Researcher: The target is a transglycosylase SLT domain-containing protein from Candidatus Vogelbacteria.

Target sequence: MLLANATAPLVTSNQPVIEKTLEQIIIDEANLAGVDGRLAVKVAFCESTLRQFDKETGEPLRGVHNPQDVGLFQINERFHLEASQKLGYDIYSLEGNIDYAVYLMKKDGLRHWKFSQPCWSQEGETIAKK

Starting nanobody, numbered sequentially: QVQLQESGGGLVQPGGSLRLSCSASGSISKFAYLGWYRQALGKQRELVANIIRSGNTFYIDSVKGRFTISRDNAKNMVYLQMNSLKPEDTAVYFCNALRPSPSDYRIVYIYWGQGTQVTVSS

This is the structural model for those sequences.
Amino acid sequence: MLLANATAPLVTSNQPVIEKTLEQIIIDEANLAGVDGRLAVKVAFCESTLRQFDKETGEPLRGVHNPQDVGLFQINERFHLEASQKLGYDIYSLEGNIDYAVYLMKKDGLRHWKFSQPCWSQEGETIAKK
Amino acid sequence: QVQLQESGGGLVQPGGSLRLSCSASGSISKFAYLGWYRQALGKQRELVANIIRSGNTFYIDSVKGRFTISRDNAKNMVYLQMNSLKPEDTAVYFCNALRPSPSDYRIVYIYWGQGTQVTVSS
């Protein structure tokens, strides 16, 4: 709450460890960008069960059916790596995966996650709102 | 508990070089990523460079070809070599690390250093 991801206050040497859930990080980053944070969490849950990293190896999570799909939002690196880098997003990092996904949602809606639509659209049409 | 401490900041002329170091008080081998952020006066903190556990690196466009991030797991150090410095690079530079909780991968621990000032004289 006090320390946002990239906007921590200028400060002191009390150097606290910041503990956050992935859900909280997604909500905060999406809402800051004007994207519905609860919807973004549903998409991430449907894509990766809210995982950025492989539990066993610690590497960025990769899709079972398509190993080019990376992280929380299963961003396909073959199609998106160059574009995300030009915009300053590191899709292999937690923050960059979220921020690039949110950029796409803002630009293109949810069409990049159409395959998981049966999962994230279950509670009706709130998807279209933001 | 890991503590991060930056060093190597200072005043430099345009075109000059600096090497930032980040010393960790514990093992960095288990962090999912390590990185450098910077915050110019009156601006939001921005990512500069990341290095993930596998060794892959990322740089924002404004520093590509000029900055190099590296890590030394044996010494628990992260470095940022900054060449061809410009006045626009003037900022406080922060070392950053992220580690998933070993007991619940939906929880992450985020670590920040205190920052080191880099000033490129105009």

Modeller: The structures and binding effects here are all computed predictions, not measurements.

Researcher: I'm deciding whether to order the binder's Phe58→Trp mutant. Is it predicted to bind better or worse than the starting design?

Modeller: Far worse. Phe58, in CDR2, rests against target Gln85, Gly88, Tyr89 and Asp90. With tryptophan, no reliable binding arrangement emerges, perhaps because the larger ring doesn't fit there.

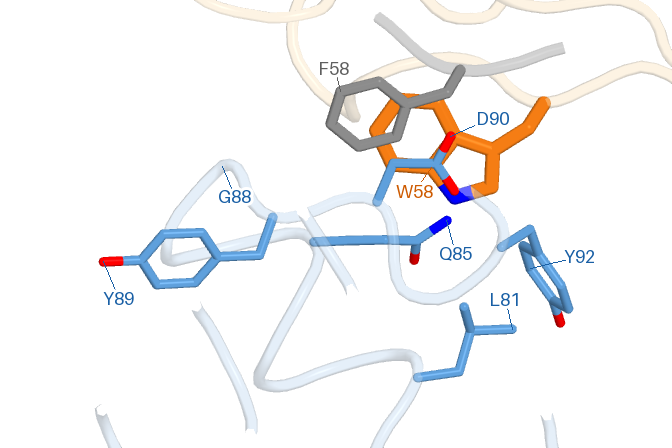
Phe58→Trp near target Gln85, Tyr89 and Asp90, with the old side chain gray, the new one orange and target residues blue. Only one of the repeated predictions is pictured each time, with dashes for its possible hydrogen bonds; the discussion ignores those that don't recur across predictions.

Researcher: My budget only covers improvements. Does Ile110→Arg qualify?

Modeller: It doesn't; predicted binding falls sharply. Ile110, in CDR3, forms a backbone hydrogen bond with Ile18 on a target strand. Arginine could in principle keep that bond, yet the complex becomes uncertain. A long, charged side chain may be unwelcome here.

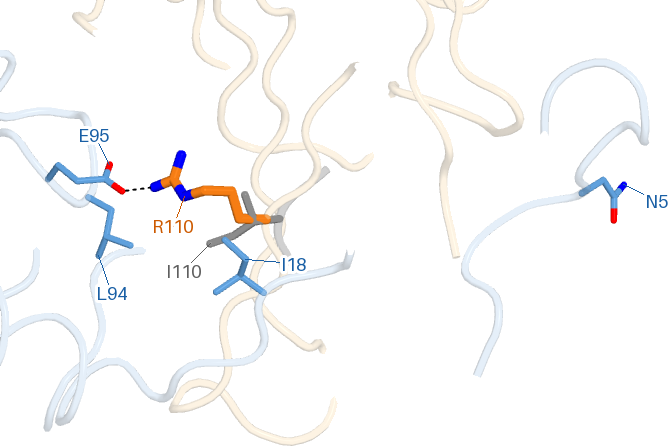
Ile110→Arg beside target Ile18, Leu94 and Glu95.

Researcher: Is the Leu98→Tyr mutant predicted to bind more strongly?

Modeller: No, much more weakly. Leu98, in CDR3, nestles against target Phe53 and Leu94, and the mutant has no dependable docking position. Tyrosine is probably too bulky or polar for this hydrophobic patch.

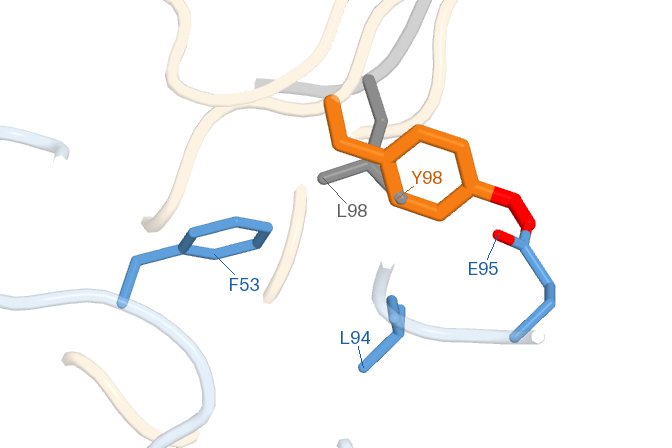
Leu98→Tyr with target Phe53, Leu94 and Glu95.

Researcher: Does Tyr109→Arg raise, lower or preserve binding?

Modeller: It preserves predicted binding. Tyr109, in CDR3, lies against target Val17 and Glu19. Arginine keeps that packing and adds a salt bridge to Glu19, with no net gain. Exposed charge pairs often do little more than repay the cost of displacing water.

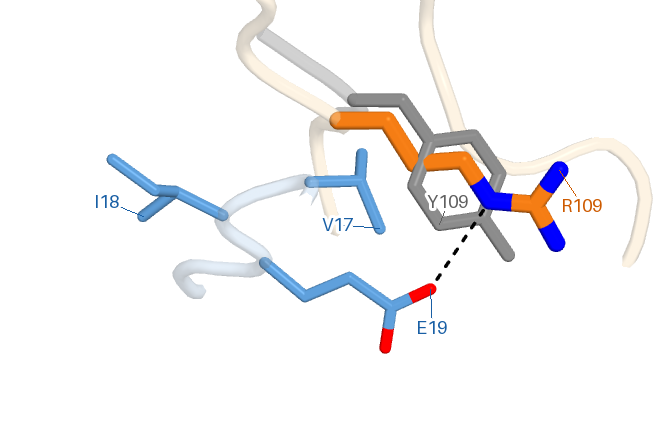
Tyr109→Arg alongside target Val17, Ile18 and Glu19.

Researcher: Before I order Tyr109→Asn, is it better or worse than the running best?

Modeller: Far worse, by prediction, with no trustworthy placement on the target. Tyrosine and arginine both reach across target Val17 and Glu19, so asparagine may simply be too short.

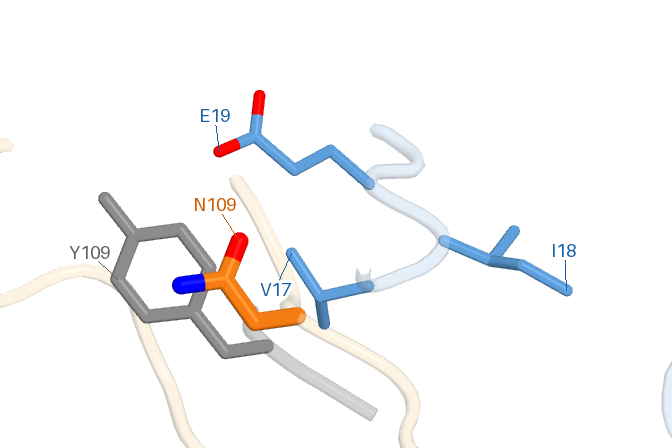
Tyr109→Asn alongside target Val17, Ile18 and Glu19.

Researcher: Does Ile107→Glu earn a place in the budget?

Modeller: No, computed binding drops steeply. Ile107, in CDR3, leans on target Glu19, whereas the mutant finds no convincing fit. Placing one negative charge beside another is a likely cause.

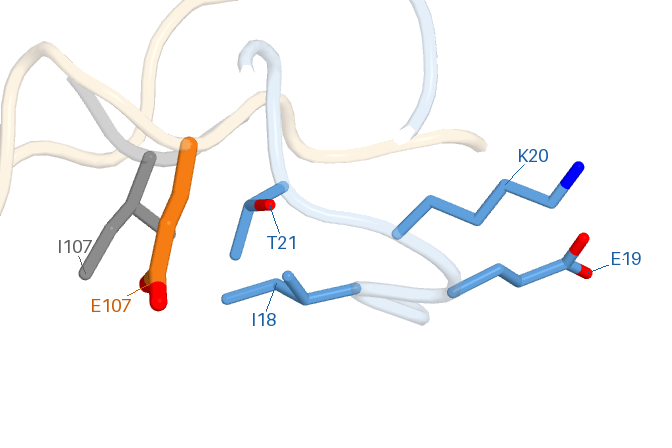
Ile107→Glu near the target strand from Ile18 to Thr21.

Researcher: Should I expect stronger binding from Ile110→Thr?

Modeller: No, it is predicted to be much weaker, and the arrangement that pairs Ile110 with target Ile18 is no longer assured. Threonine keeps isoleucine's branching but is smaller and polar. Together with arginine, this suggests a need for hydrophobic bulk, though the backbone bond alone doesn't explain it.

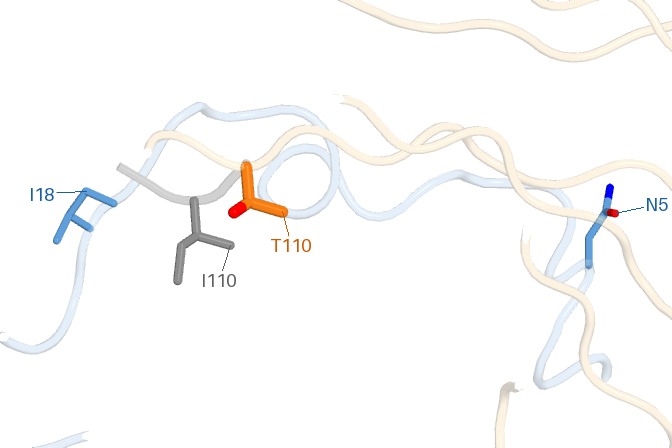
Ile110→Thr near target Asn5 and Ile18.

Researcher: Tell me whether Ala32→Gln raises, lowers or preserves binding.

Modeller: It preserves it in the prediction. Either side chain at this CDR1 position touches target Phe53, but the binder shifts. Its Ile110 gains packing with target Ile18, while its Tyr33 leaves target Ser93, its Leu98 leaves target Phe53, and its Ser54 loses a backbone hydrogen bond to target Glu59. The changes seem to cancel.

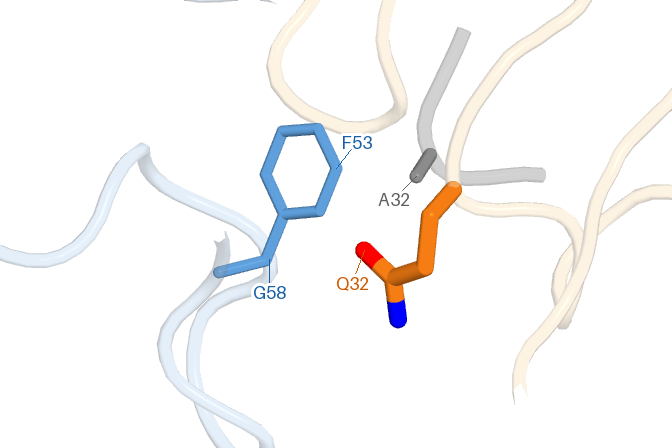
Ala32→Gln with target Phe53 and Gly58.

Researcher: I'm considering ordering Tyr33→Ser. Better or worse?

Modeller: Better; predicted binding improves, and this becomes the running best. Tyr33, in CDR1, presses on target Phe53 and Ser93. Serine makes no lasting contact, and binder Ser54 loses its backbone bond to target Glu59. Those losses don't explain a gain, although the ring may have been crowding the interface.

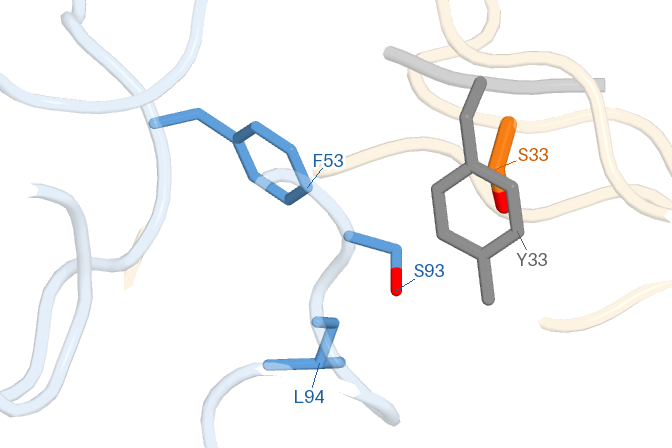
Tyr33→Ser near target Phe53, Ser93 and Leu94.

Researcher: Does Tyr105→Pro qualify as an improvement?

Modeller: It does; modelled binding goes up, so the edit joins Ser33 in the running best. Tyr105, in CDR3, lies against target Lys55 and hydrogen-bonds to its backbone. Proline only grazes target Leu22 and Leu50, while binder Ser54 gains packing with target Glu59. Proline restricts backbone motion, so it may hold the loop in a suitable shape.

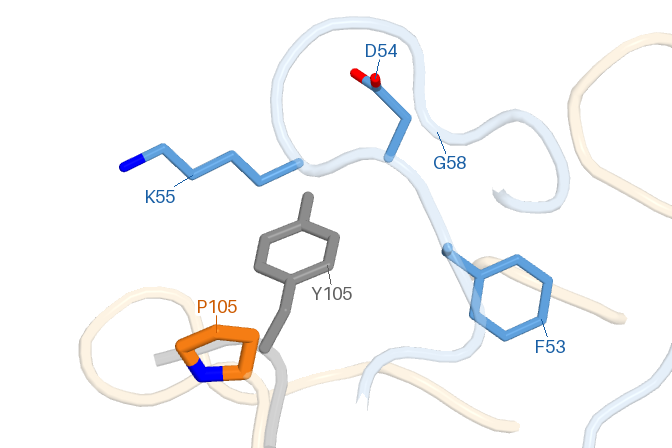
Tyr105→Pro near target Phe53, Asp54 and Lys55.

Researcher: With Pro105 in place, is Ser33→Tyr predicted to bind more strongly?

Modeller: No, far more weakly. Serine has no steady partner, and the restored ring again meets target Phe53 and Ser93, while binder Ser54 loses its packing with target Glu59. Both directions of this swap favor serine, so touching the target doesn't necessarily help.

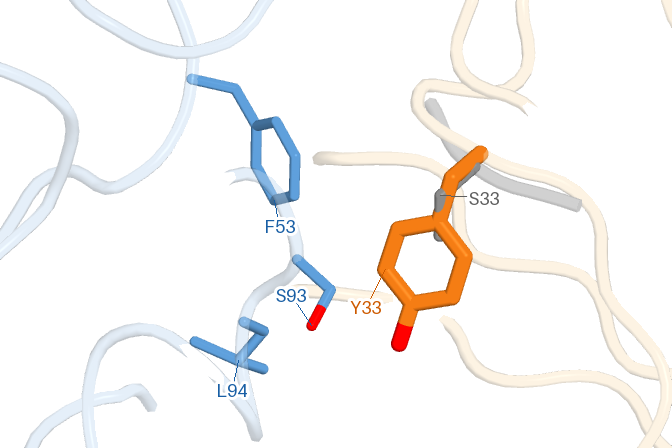
Ser33→Tyr near target Phe53, Ser93 and Leu94.

Researcher: Does Ile52→Tyr raise binding, lower it or leave it alone?

Modeller: It raises predicted binding greatly and joins the running best. Ile52, in CDR2, touches only target Pro60. Tyrosine also reaches target Phe53, Asp90, Tyr92 and Ser93, hydrogen-bonding to Asp90 and the Ser93 backbone. A ring with a polar tip seems well matched to this mixed surface, and may use room vacated by binder Tyr33.

Elsewhere, binder Tyr59 and Asp61 gain hydrogen bonds to target Gln85. Binder Ser54 trades packing for a backbone bond with target Glu59, and binder Phe58 leaves target Gly88.

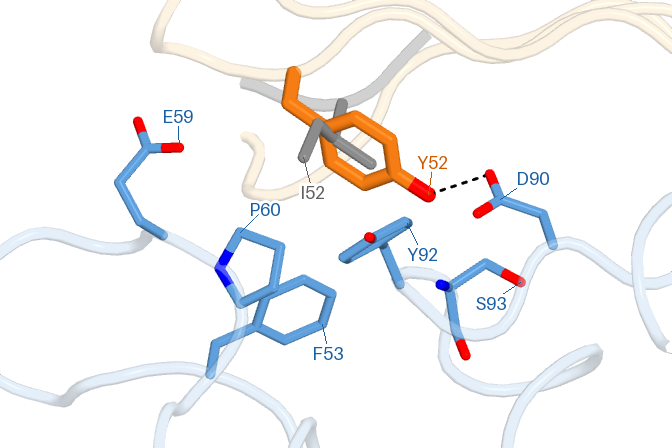
Ile52→Tyr among target Phe53, Pro60, Asp90, Tyr92 and Ser93.

Researcher: If I order Phe58→Lys, does it do better or worse than the running best?

Modeller: Far worse, according to the prediction. Phenylalanine covers target Gln85, Tyr89 and Asp90, whereas lysine lies against Asp90 and Tyr92. Binder Tyr59 and Asp61 lose their bonds to target Gln85. New contacts from binder Gln3 to target Asn14 and binder Pro105 to target Arg51 don't compensate. Given the tryptophan result, this site seems to prefer a ring of phenylalanine's size.

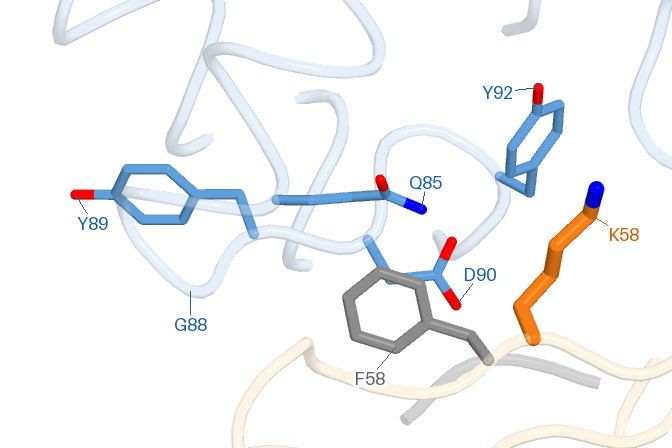
Phe58→Lys with target Gln85, Tyr89, Asp90 and Tyr92.

Researcher: Is Tyr59→Ser an improvement worth paying for?

Modeller: No, predicted binding is flat. This CDR2 position hydrogen-bonds to target Gln85 through its backbone, which serine does too.

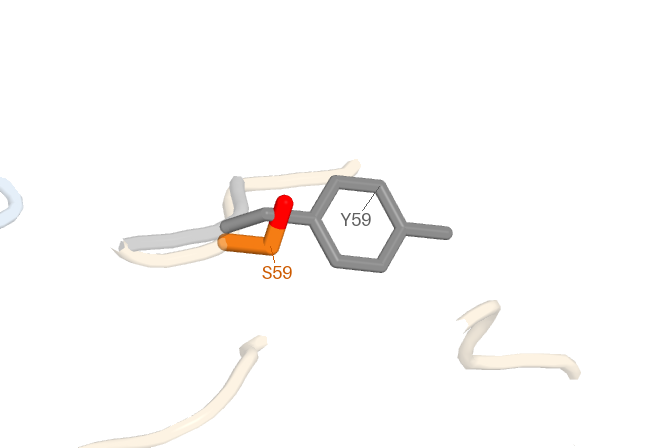
Tyr59→Ser, with no target residue near enough to be drawn.

Researcher: Is the Arg106→Pro mutant expected to bind more strongly?

Modeller: No, it appears comparable. Arg106, in CDR3, pairs its backbone with target Leu22 and rests on Leu50. Proline keeps both interactions and adds packing with Leu22. Binder Ile107 and Ile110 also settle against target Thr21 and Ile18, respectively, without a clear predicted benefit.

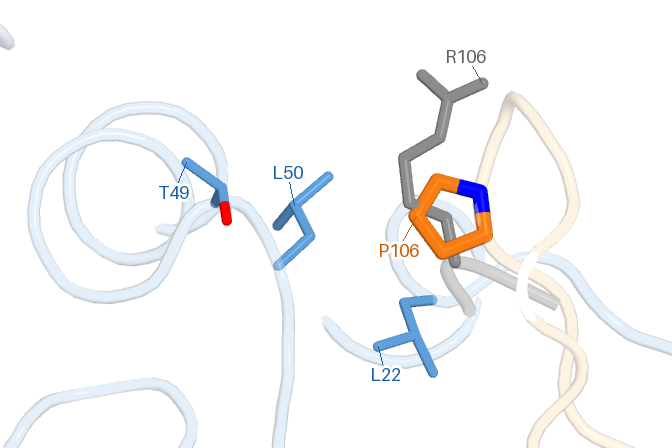
Arg106→Pro beside target Leu22, Thr49 and Leu50.

Researcher: Does Tyr59→Val raise, lower or preserve binding?

Modeller: It preserves computed binding, and the backbone bond to target Gln85 remains. Aromatic, small polar and branched side chains fare alike here, suggesting that the backbone does the work.

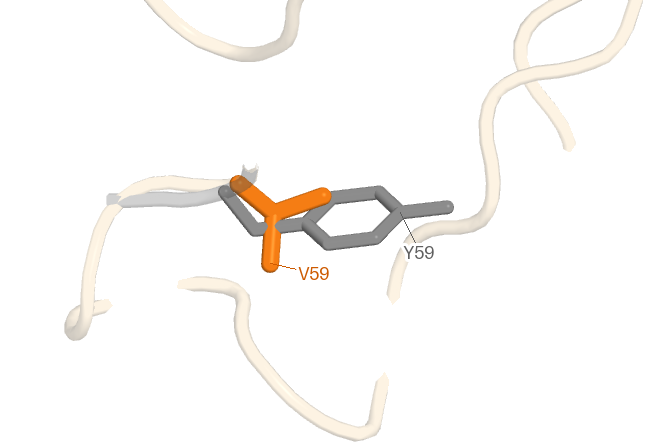
Tyr59→Val, with no target residue close enough to show.

Researcher: I'm weighing an order for Arg106→Lys. Better or worse?

Modeller: Neither; predicted binding is about the same. Lysine retains the backbone bond to target Leu22 and the contact with Leu50. Since uncharged proline also does, the positive charge appears dispensable.

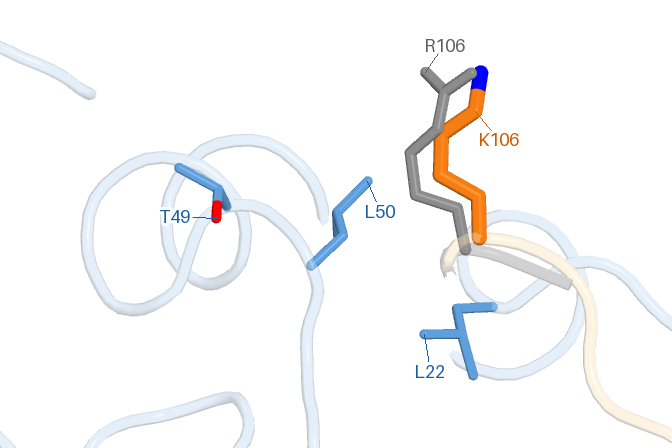
Arg106→Lys beside target Leu22, Thr49 and Leu50.

Researcher: Does Tyr111→Trp make the budget?

Modeller: It doesn't; modelled binding stays level. Either ring at this CDR3 position sits against target Val17, and the larger one finds no new partner.

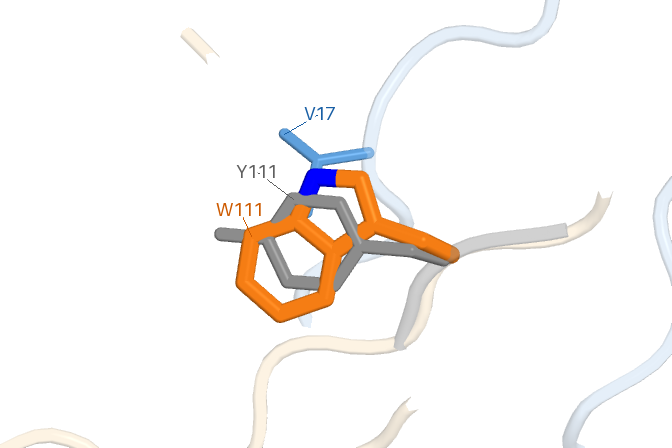
Tyr111→Trp next to target Val17.

Researcher: Which design comes out best overall?

Modeller: The one carrying Tyr33→Ser, Tyr105→Pro and Ile52→Tyr. It is predicted to bind far better than the starting nanobody, with a confidently modelled interface.

Final sequence: QVQLQESGGGLVQPGGSLRLSCSASGSISKFASLGWYRQALGKQRELVANIYRSGNTFYIDSVKGRFTISRDNAKNMVYLQMNSLKPEDTAVYFCNALRPSPSDPRIVYIYWGQGTQVTVSS

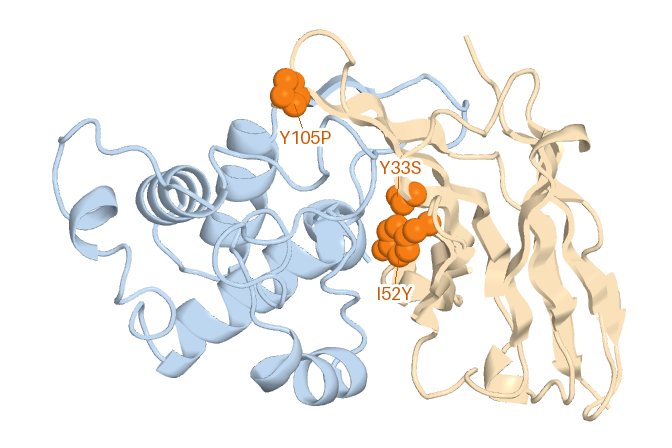
The whole final complex, with the target pale blue, the binder pale orange and side chains that differ from the start as orange spheres.

Researcher: What does this target want from a binder?

Modeller: The predictions favor a CDR3 that runs along the target's strand, with the backbones of binder positions 106, 108 and 110 bonded to target Leu22, Lys20 and Ile18. They favor hydrophobic isoleucines at binder positions 107 and 110, a long side chain such as tyrosine or arginine at 109, leucine at 98 against target Phe53 and Leu94, and proline at 105.

In CDR2, they favor tyrosine at 52, combining packing with hydrogen bonds to target Asp90 and Ser93, and phenylalanine at 58. Nearby CDR1 position 33 does better with small serine. Binder positions 32, 59, 106 and 111 tolerate the substitutions tried, without gain.

The predictions argue against tyrosine at binder positions 33 or 98, tryptophan or lysine at 58, a negative charge at 107 facing target Glu19, short asparagine at 109, and arginine or threonine at 110.